# Minibinder designs against a Citrus S-protein homolog

Target, a Citrus S-protein homolog: MCSGLRFKTHEVKECIRNDIGFGIDLTVHCRSDDDDLGVHDILYGGVYSFSFKPNIFGATHFYCSFSWQNAEKSFDIYKDERDYSRCEDCSWRVTEHYLCVSATDSLASPETCYDWNGKFYL

Starting minibinder: QALQQALRQLEQQSRQHNQRSRQRLRQRFKGKEKSPKYRAFKAQVEDAERYNRRRVERARAELRYRQRRQQQ

Folding the sequences together gives this model.
């Protein structure tokens, strides 16, 4: 699904996996200036994905809200200054405390992790 | 020994989650198996099953690797 080969595209695919915890559903709502992608419920271990082409002015921005149980958080799942040329298939793993992105949907692959404030998480 | 116990717990939690997810699919969508909502939820159940399987397989591989290094 999120770890397939892709050729000859400028399209970015964002994949969001719920890694909060067993039995905990994750609700995600992503929006840009141009699009409202709607509300999606993701069960633990499940994935929600969407695709877009970054605009030619370099101002593409997807802002997402995340909620589970009594928690509500937000995070920029894509913004050009951070994510330009990172990956064509960007796999995010969402946990209670941090979000990690990699170019594959593999548990063994290197990840870059951020806390919910957008700071590097180590 | 702690790694073996953690692996058994992960295997049990994964089986229980997969079973509960399939039960939710059957109960919530009985008679509605052609609806878009059914197909979307079923796809998530299948994604979760694959994810849990990979987690278990990785944990098993890590245990085997550590056991071989201890024997050498």

All structures and outcomes here were predicted by computation, and binding was never measured.

## Design 1

The binder mutations p.Ala48Tyr/p.Tyr51Arg/p.Arg54Asn ranked far worse than the starting design, leaving no reliable complex. On the binder's second helix, Ala48 had sat against target Gly45, Tyr51 had hydrogen-bonded to target Asp19, and Arg54 had formed a salt bridge with target Asp105. Crowding at Gly45 or a new positive charge near target Arg17 could have contributed.

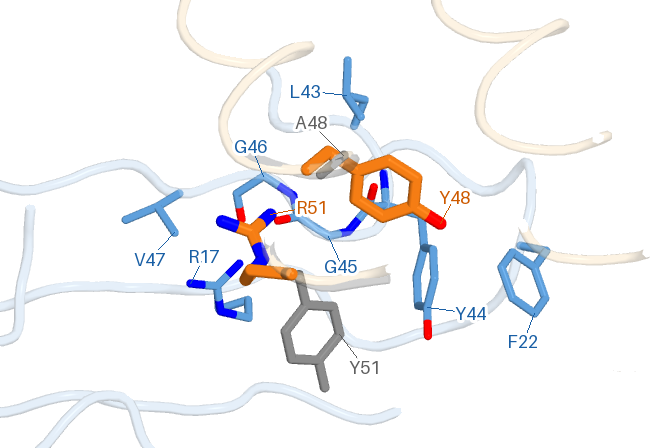
Binder p.Tyr51Arg/p.Ala48Tyr overlaid on the earlier pose near target Arg17 and Gly45, with old side chains gray, new ones orange and target residues blue. The close-ups each come from a single predicted structure, whose polar contacts are dashed; the discussion ignores those that don't recur across predictions.

## Design 2

On the first helix, p.Arg24His was predicted to be strongly deleterious. Binder Arg24 had formed a salt bridge with target Asp25, which the shorter, mostly neutral histidine would reproduce poorly. No dependable binding mode emerged to confirm that explanation.

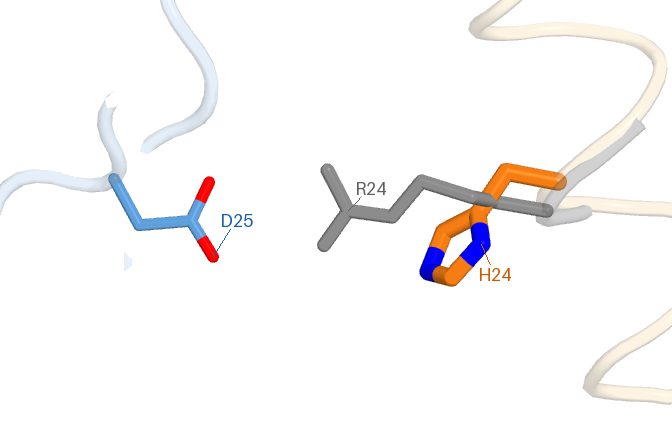
Binder p.Arg24His beside target Asp25.

## Design 3

With p.Arg24Tyr, the design ranked far worse and could not be placed with confidence. Tyrosine offered no positive charge to target Asp25, though its bulky ring may also have been the problem.

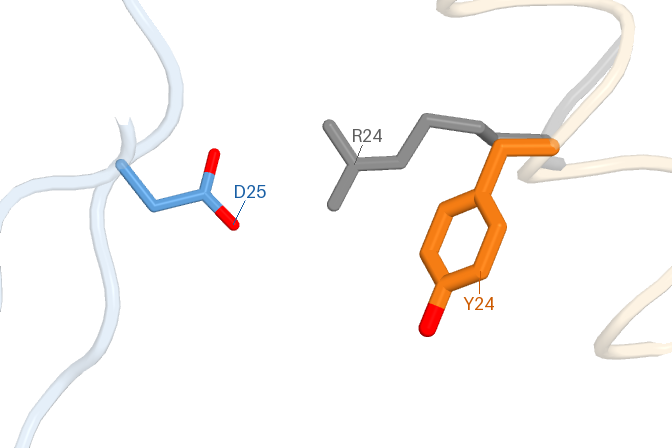
Binder p.Arg24Tyr overlaid on the earlier pose near target Asp25.

## Design 4

The mutation p.Arg54Phe was computed to be favorable, and this design became the incumbent. Binder Arg54 had touched target Leu107 and bonded to target Asp105, but lay close to the like-charged target Arg17. Phenylalanine instead rested against target Leu107 and Ala108. Nonpolar contact and relief of repulsion apparently outweighed the lost bonds, which included those from binder His17 and Arg58 to the backbone of target Tyr44 and Leu107, respectively.

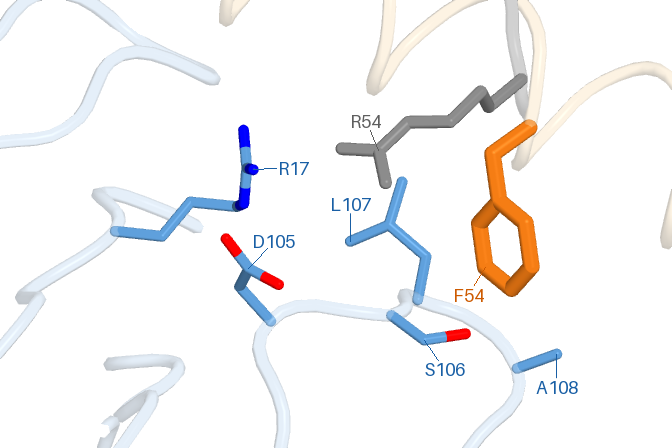
Binder p.Arg54Phe among target Arg17, Asp105, Leu107 and Ala108.

## Design 5

Combining p.His17Asp/p.Arg24Leu/p.Phe54Asn/p.Arg55Thr ranked far worse, with no trustworthy pose. Binder His17 had lain against target Phe22 and Tyr44, an aromatic surface probably unsuited to aspartate. The binder also lost the groups that had contacted target Asp25, Leu107 and the hydrogen-bonding partner Tyr44, so no single mutation could be blamed.

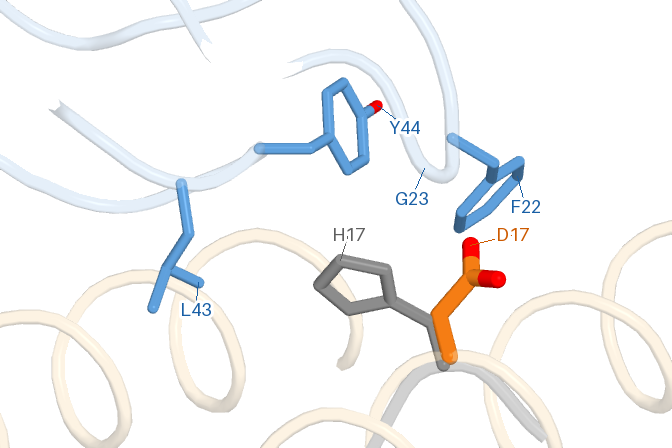
Binder p.His17Asp overlaid on the earlier pose near target Phe22 and Tyr44.

## Design 6

The design carrying p.Ser14Ala/p.His17Asn/p.Ser21Asn/p.Asp47Gln was expected to be a stronger binder and became the incumbent. Binder Asn17 kept contact with target Phe22 but not Tyr44, while binder positions 14 and 21 still only grazed target Phe22 and Leu43, respectively.

Binder Asp47 had touched target Gly46 and Val47, with a backbone hydrogen bond to target Arg17. Gln47 instead lay against Val47 and bonded to its backbone, while binder Ala48 lost its backbone bond to target Gly45. A neutral amide may suit this exposed strand, but its contribution was not isolated.

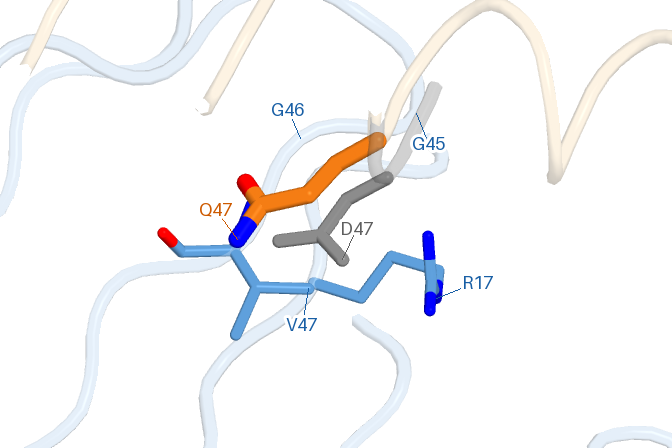
Binder p.Asp47Gln beside target Arg17, Gly46 and Val47.

## Design 7

Introducing p.Tyr51Gln was predicted to be strongly deleterious, and the complex became uncertain. Binder Tyr51 had spanned target Arg17, Asp19, Tyr44 and Gly45, hydrogen-bonding to Asp19. Glutamine can form hydrogen bonds too, but probably could not replace the ring's broad surface and reach.

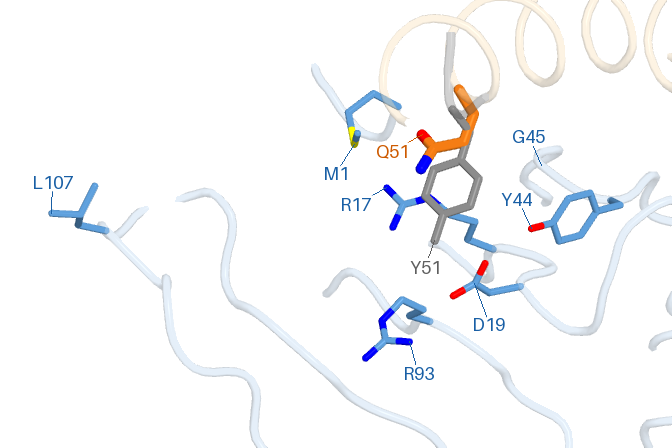
Binder p.Tyr51Gln among target Arg17, Asp19, Tyr44 and Gly45.

## Design 8

The set p.Asn17Gln/p.Phe41Ala/p.Tyr51Gln/p.Phe54Arg ranked far worse, yielding no credible arrangement. It lengthened the amide beside target Phe22 and removed binder Phe41 from target Leu43 and binder Phe54 from target Leu107. Since p.Tyr51Gln had been enough to lose the pose, the other mutations could not be judged.

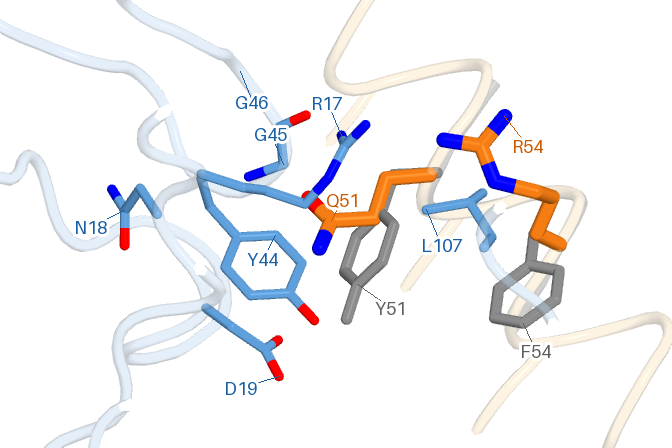
Binder p.Tyr51Gln/p.Phe54Arg overlaid on the earlier pose near target Arg17, Asp19 and Leu107.

## Design 9

Alone, p.Asn21Met was computed to be highly unfavorable, with no reliable placement. Binder Asn21 had only brushed target Leu43, and methionine might have seemed a good partner for leucine. The contacts did not explain the result.

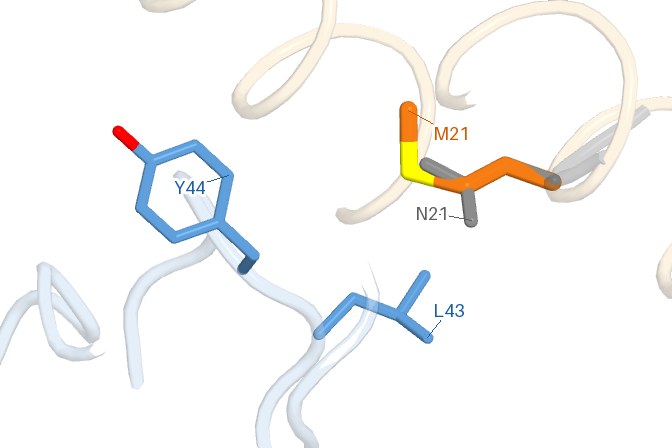
Binder p.Asn21Met near target Leu43 and Tyr44.

## Design 10

With p.Leu3Gln/p.Arg50Gln/p.Arg55Asn, the design ranked better and took over as the incumbent. Binder positions 3 and 50 had no persistent target contact before or after. Binder Arg55 had by then lost its original bond to target Tyr44, and Asn55 touched that residue only lightly. Lower positive charge may have helped, but the contacts offered no clear cause.

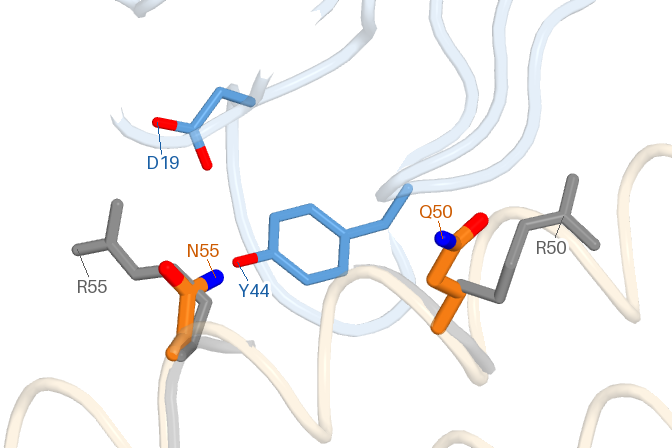
Binder p.Arg55Asn/p.Arg50Gln near target Asp19 and Tyr44.

## Design 11

The mutations p.Asn17Gln/p.Phe41Ile/p.Asn52Gln/p.Phe54Gln were expected to make a much weaker binder, and the pose was unresolved. Binder Asn17 had contacted target Phe22, and binder Asn52 had skimmed target Phe22 and Tyr44. Both amides grew longer while the rings facing target Leu43 and Leu107 disappeared, so either crowding or lost nonpolar contact was plausible.

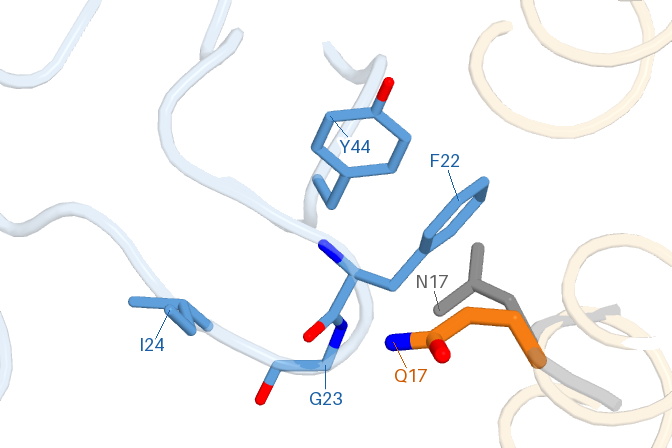
Binder p.Asn17Gln overlaid on the earlier pose near target Phe22 and Tyr44.

## Design 12

In the updated incumbent, p.Tyr51Gln again ranked far worse and gave no dependable complex. Here binder Tyr51 had reached target Leu107 as well as Arg17, Asp19, Tyr44 and Gly45. The repeated result supported a central role for this tyrosine.

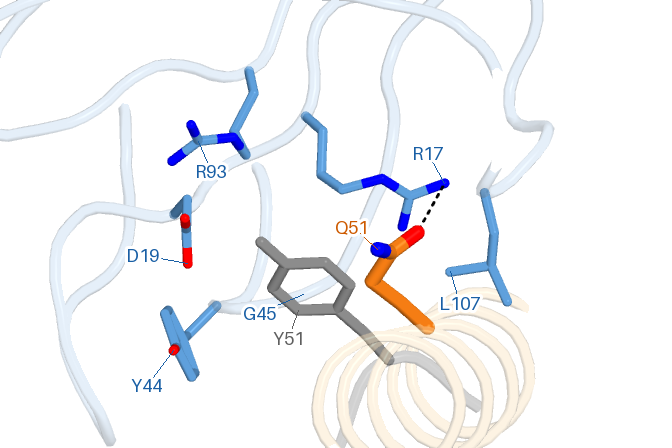
Binder p.Tyr51Gln among target Arg17, Asp19, Tyr44 and Leu107.

## Design 13

The mutation p.Gln67Arg was predicted to be neutral and was not retained. Near the end of the binder's second helix, neither side chain made lasting contact with the target.

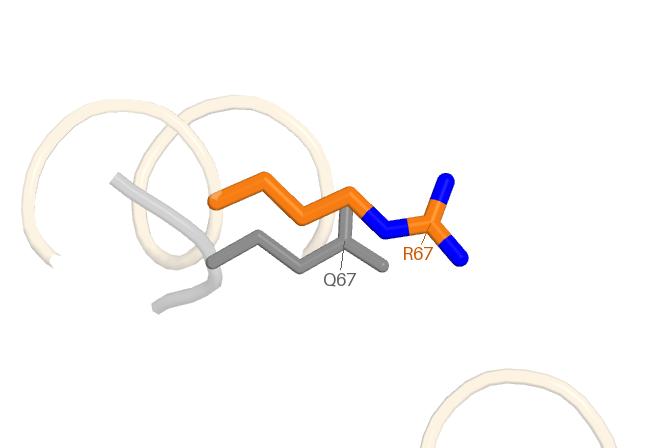
Binder p.Gln67Arg, with no target residue close enough to be drawn.

## Design 14

Together, p.Leu10Ala/p.Ala14Leu/p.Asn17Gly/p.Asn21Gln ranked far worse, leaving the binding mode uncertain. Binder Leu10, Ala14 and Asn17 had all met target Phe22 from successive helical turns, with binder Asn21 just reaching target Leu43. Redistributing bulk may have spoiled the fit around Phe22, and glycine may have destabilized the helix.

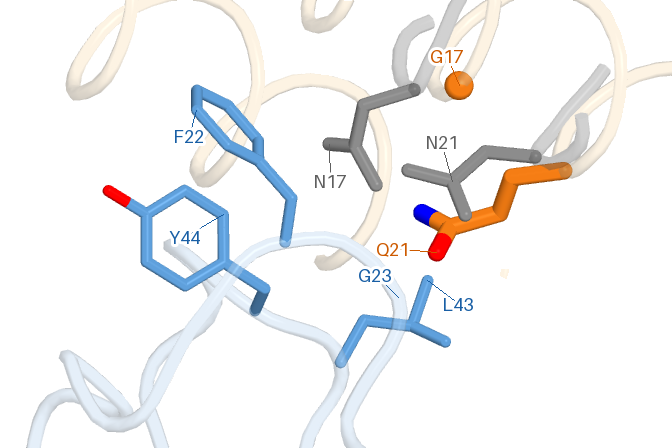
Binder p.Asn21Gln/p.Asn17Gly overlaid on the earlier pose near target Phe22 and Leu43.

## Design 15

For p.Phe54Tyr, the ranking was about the same, and the incumbent kept phenylalanine. Binder Tyr54 preserved the contact with target Leu107 and added a hydrogen bond to its backbone. The ring seemed to be what mattered, with the new bond perhaps only repaying the hydroxyl's loss of water.

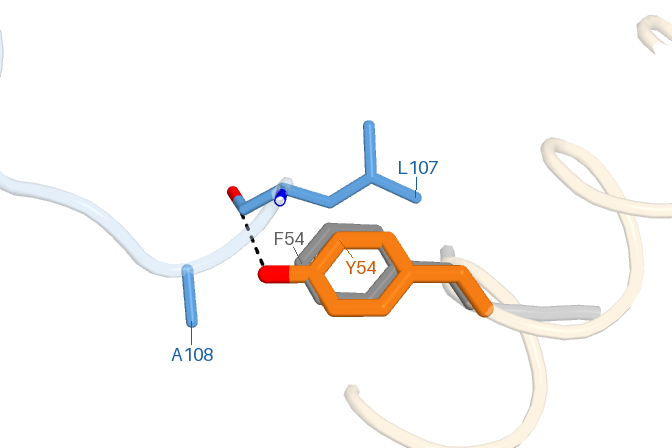
Binder p.Phe54Tyr beside target Leu107 and Ala108.

## Design 16

The mutation p.Leu10Glu was computed to be unfavorable. Binder Leu10 had rested against target Phe22, whereas glutamate made no steady contact. A carboxylate probably preferred solvent to the aromatic ring.

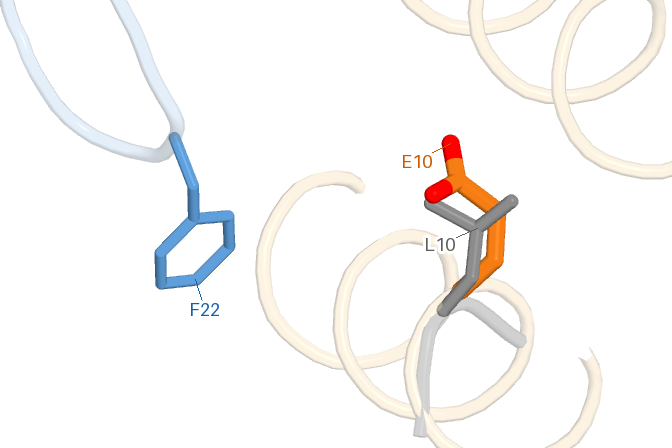
Binder p.Leu10Glu beside target Phe22.

## Design 17

Applying p.Arg20Asp/p.Gln47Arg/p.Asn52Asp ranked far worse, without a convincing pose. Binder Arg20 had grazed target Gly23, binder Gln47 had bonded to the backbone of target Val47, and binder Asn52 had lightly touched target Phe22 and Tyr44. The new charges could have met repulsion from target Asp25 or Arg17, or sat poorly against the rings, but these effects were not separable.

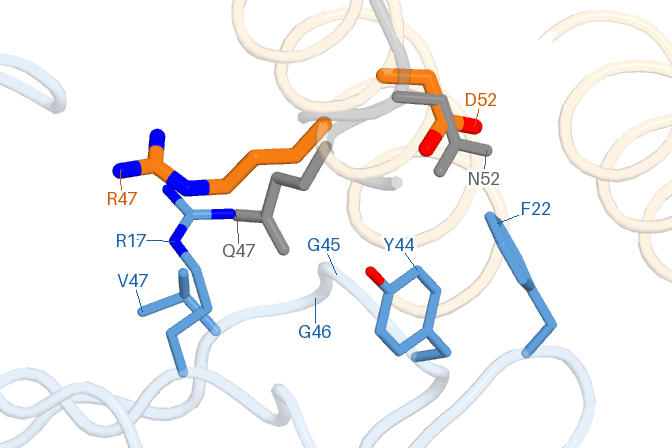
Binder p.Gln47Arg/p.Asn52Asp overlaid on the earlier pose near target Arg17, Tyr44 and Val47.

## Design 18

On its own, p.Arg24Leu was predicted to be neutral, and the incumbent stayed. Binder Leu24 made no stable contact, but binder Arg20, one turn away, took over the salt bridge to target Asp25. Arg24 was therefore replaceable in this background. Why histidine and tyrosine had fared so badly in the starting design, which also had Arg20, remained unclear.

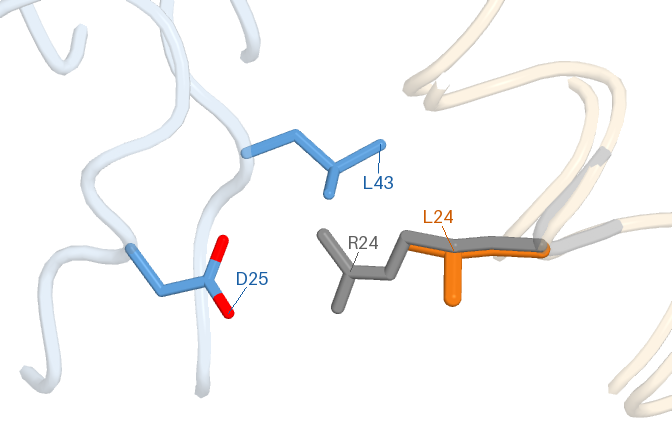
Binder p.Arg24Leu near target Asp25 and Leu43.

## Design 19

The combination p.Asn21Asp/p.Ala48Gly/p.Asn52His was expected to give a much weaker binder, and no reliable complex formed. Glycine removed the methyl group that binder Ala48 had set against target Gly45 and may have loosened the helix. The other mutations put a charge near target Leu43 and a ring near target Phe22 and Tyr44, where the binder's asparagines had made only slight contact. Any of these could have contributed.

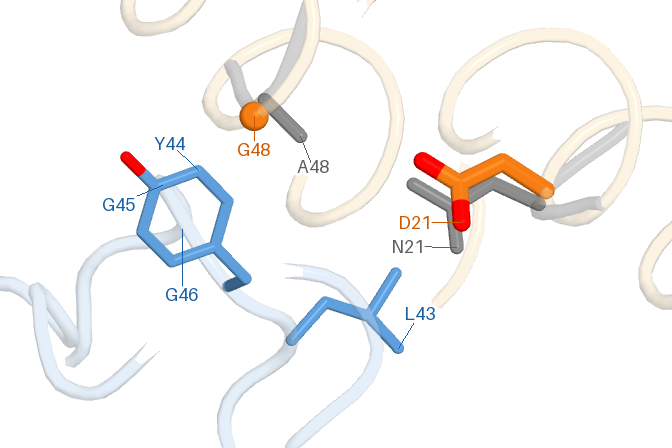
Binder p.Ala48Gly/p.Asn21Asp overlaid on the earlier pose near target Leu43 and Gly45.

## The final design and what the target wants

Design 10 was the best overall, combining the mutations of designs 4, 6 and 10. It ranked far better than the start and had a confidently predicted interface.

Final minibinder: QAQQQALRQLEQQARQNNQRNRQRLRQRFKGKEKSPKYRAFKAQVEQAEQYNRFNVERARAELRYRQRRQQQ

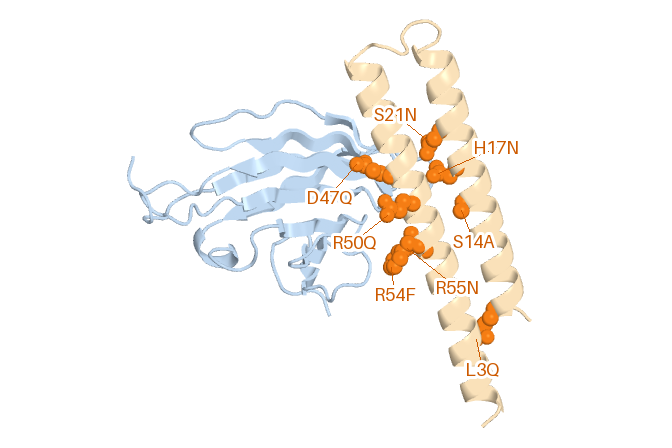
The final complex, with the target pale blue, the binder pale orange and side chains that differ from the start as orange spheres.

On the second helix, the predictions favored tyrosine at binder position 51, spanning target Arg17, Tyr44, Gly45 and Leu107 and bonding to Asp19. They also favored phenylalanine or tyrosine at position 54, against target Leu107. The best design set binder Phe41 against target Leu43, binder Gln44 and Gln47 along the backbone of target Leu43 and Val47, and the small binder Ala48 against target Gly45, although none of these was tested alone.

On the first helix, the predictions favored nonpolar Leu10, which surrounded target Phe22 together with binder Gln13, Ala14 and Asn17. An arginine within reach of target Asp25 appeared useful, whether from binder position 24 or 20.

The clearest predicted liabilities in the binder were glutamine at 51, glutamate at 10, methionine at 21 and, in the starting background, histidine or tyrosine at 24. Glycines within the helices and new charges beside the target's aromatic rings were also suspect, but that evidence came mostly from combined mutations.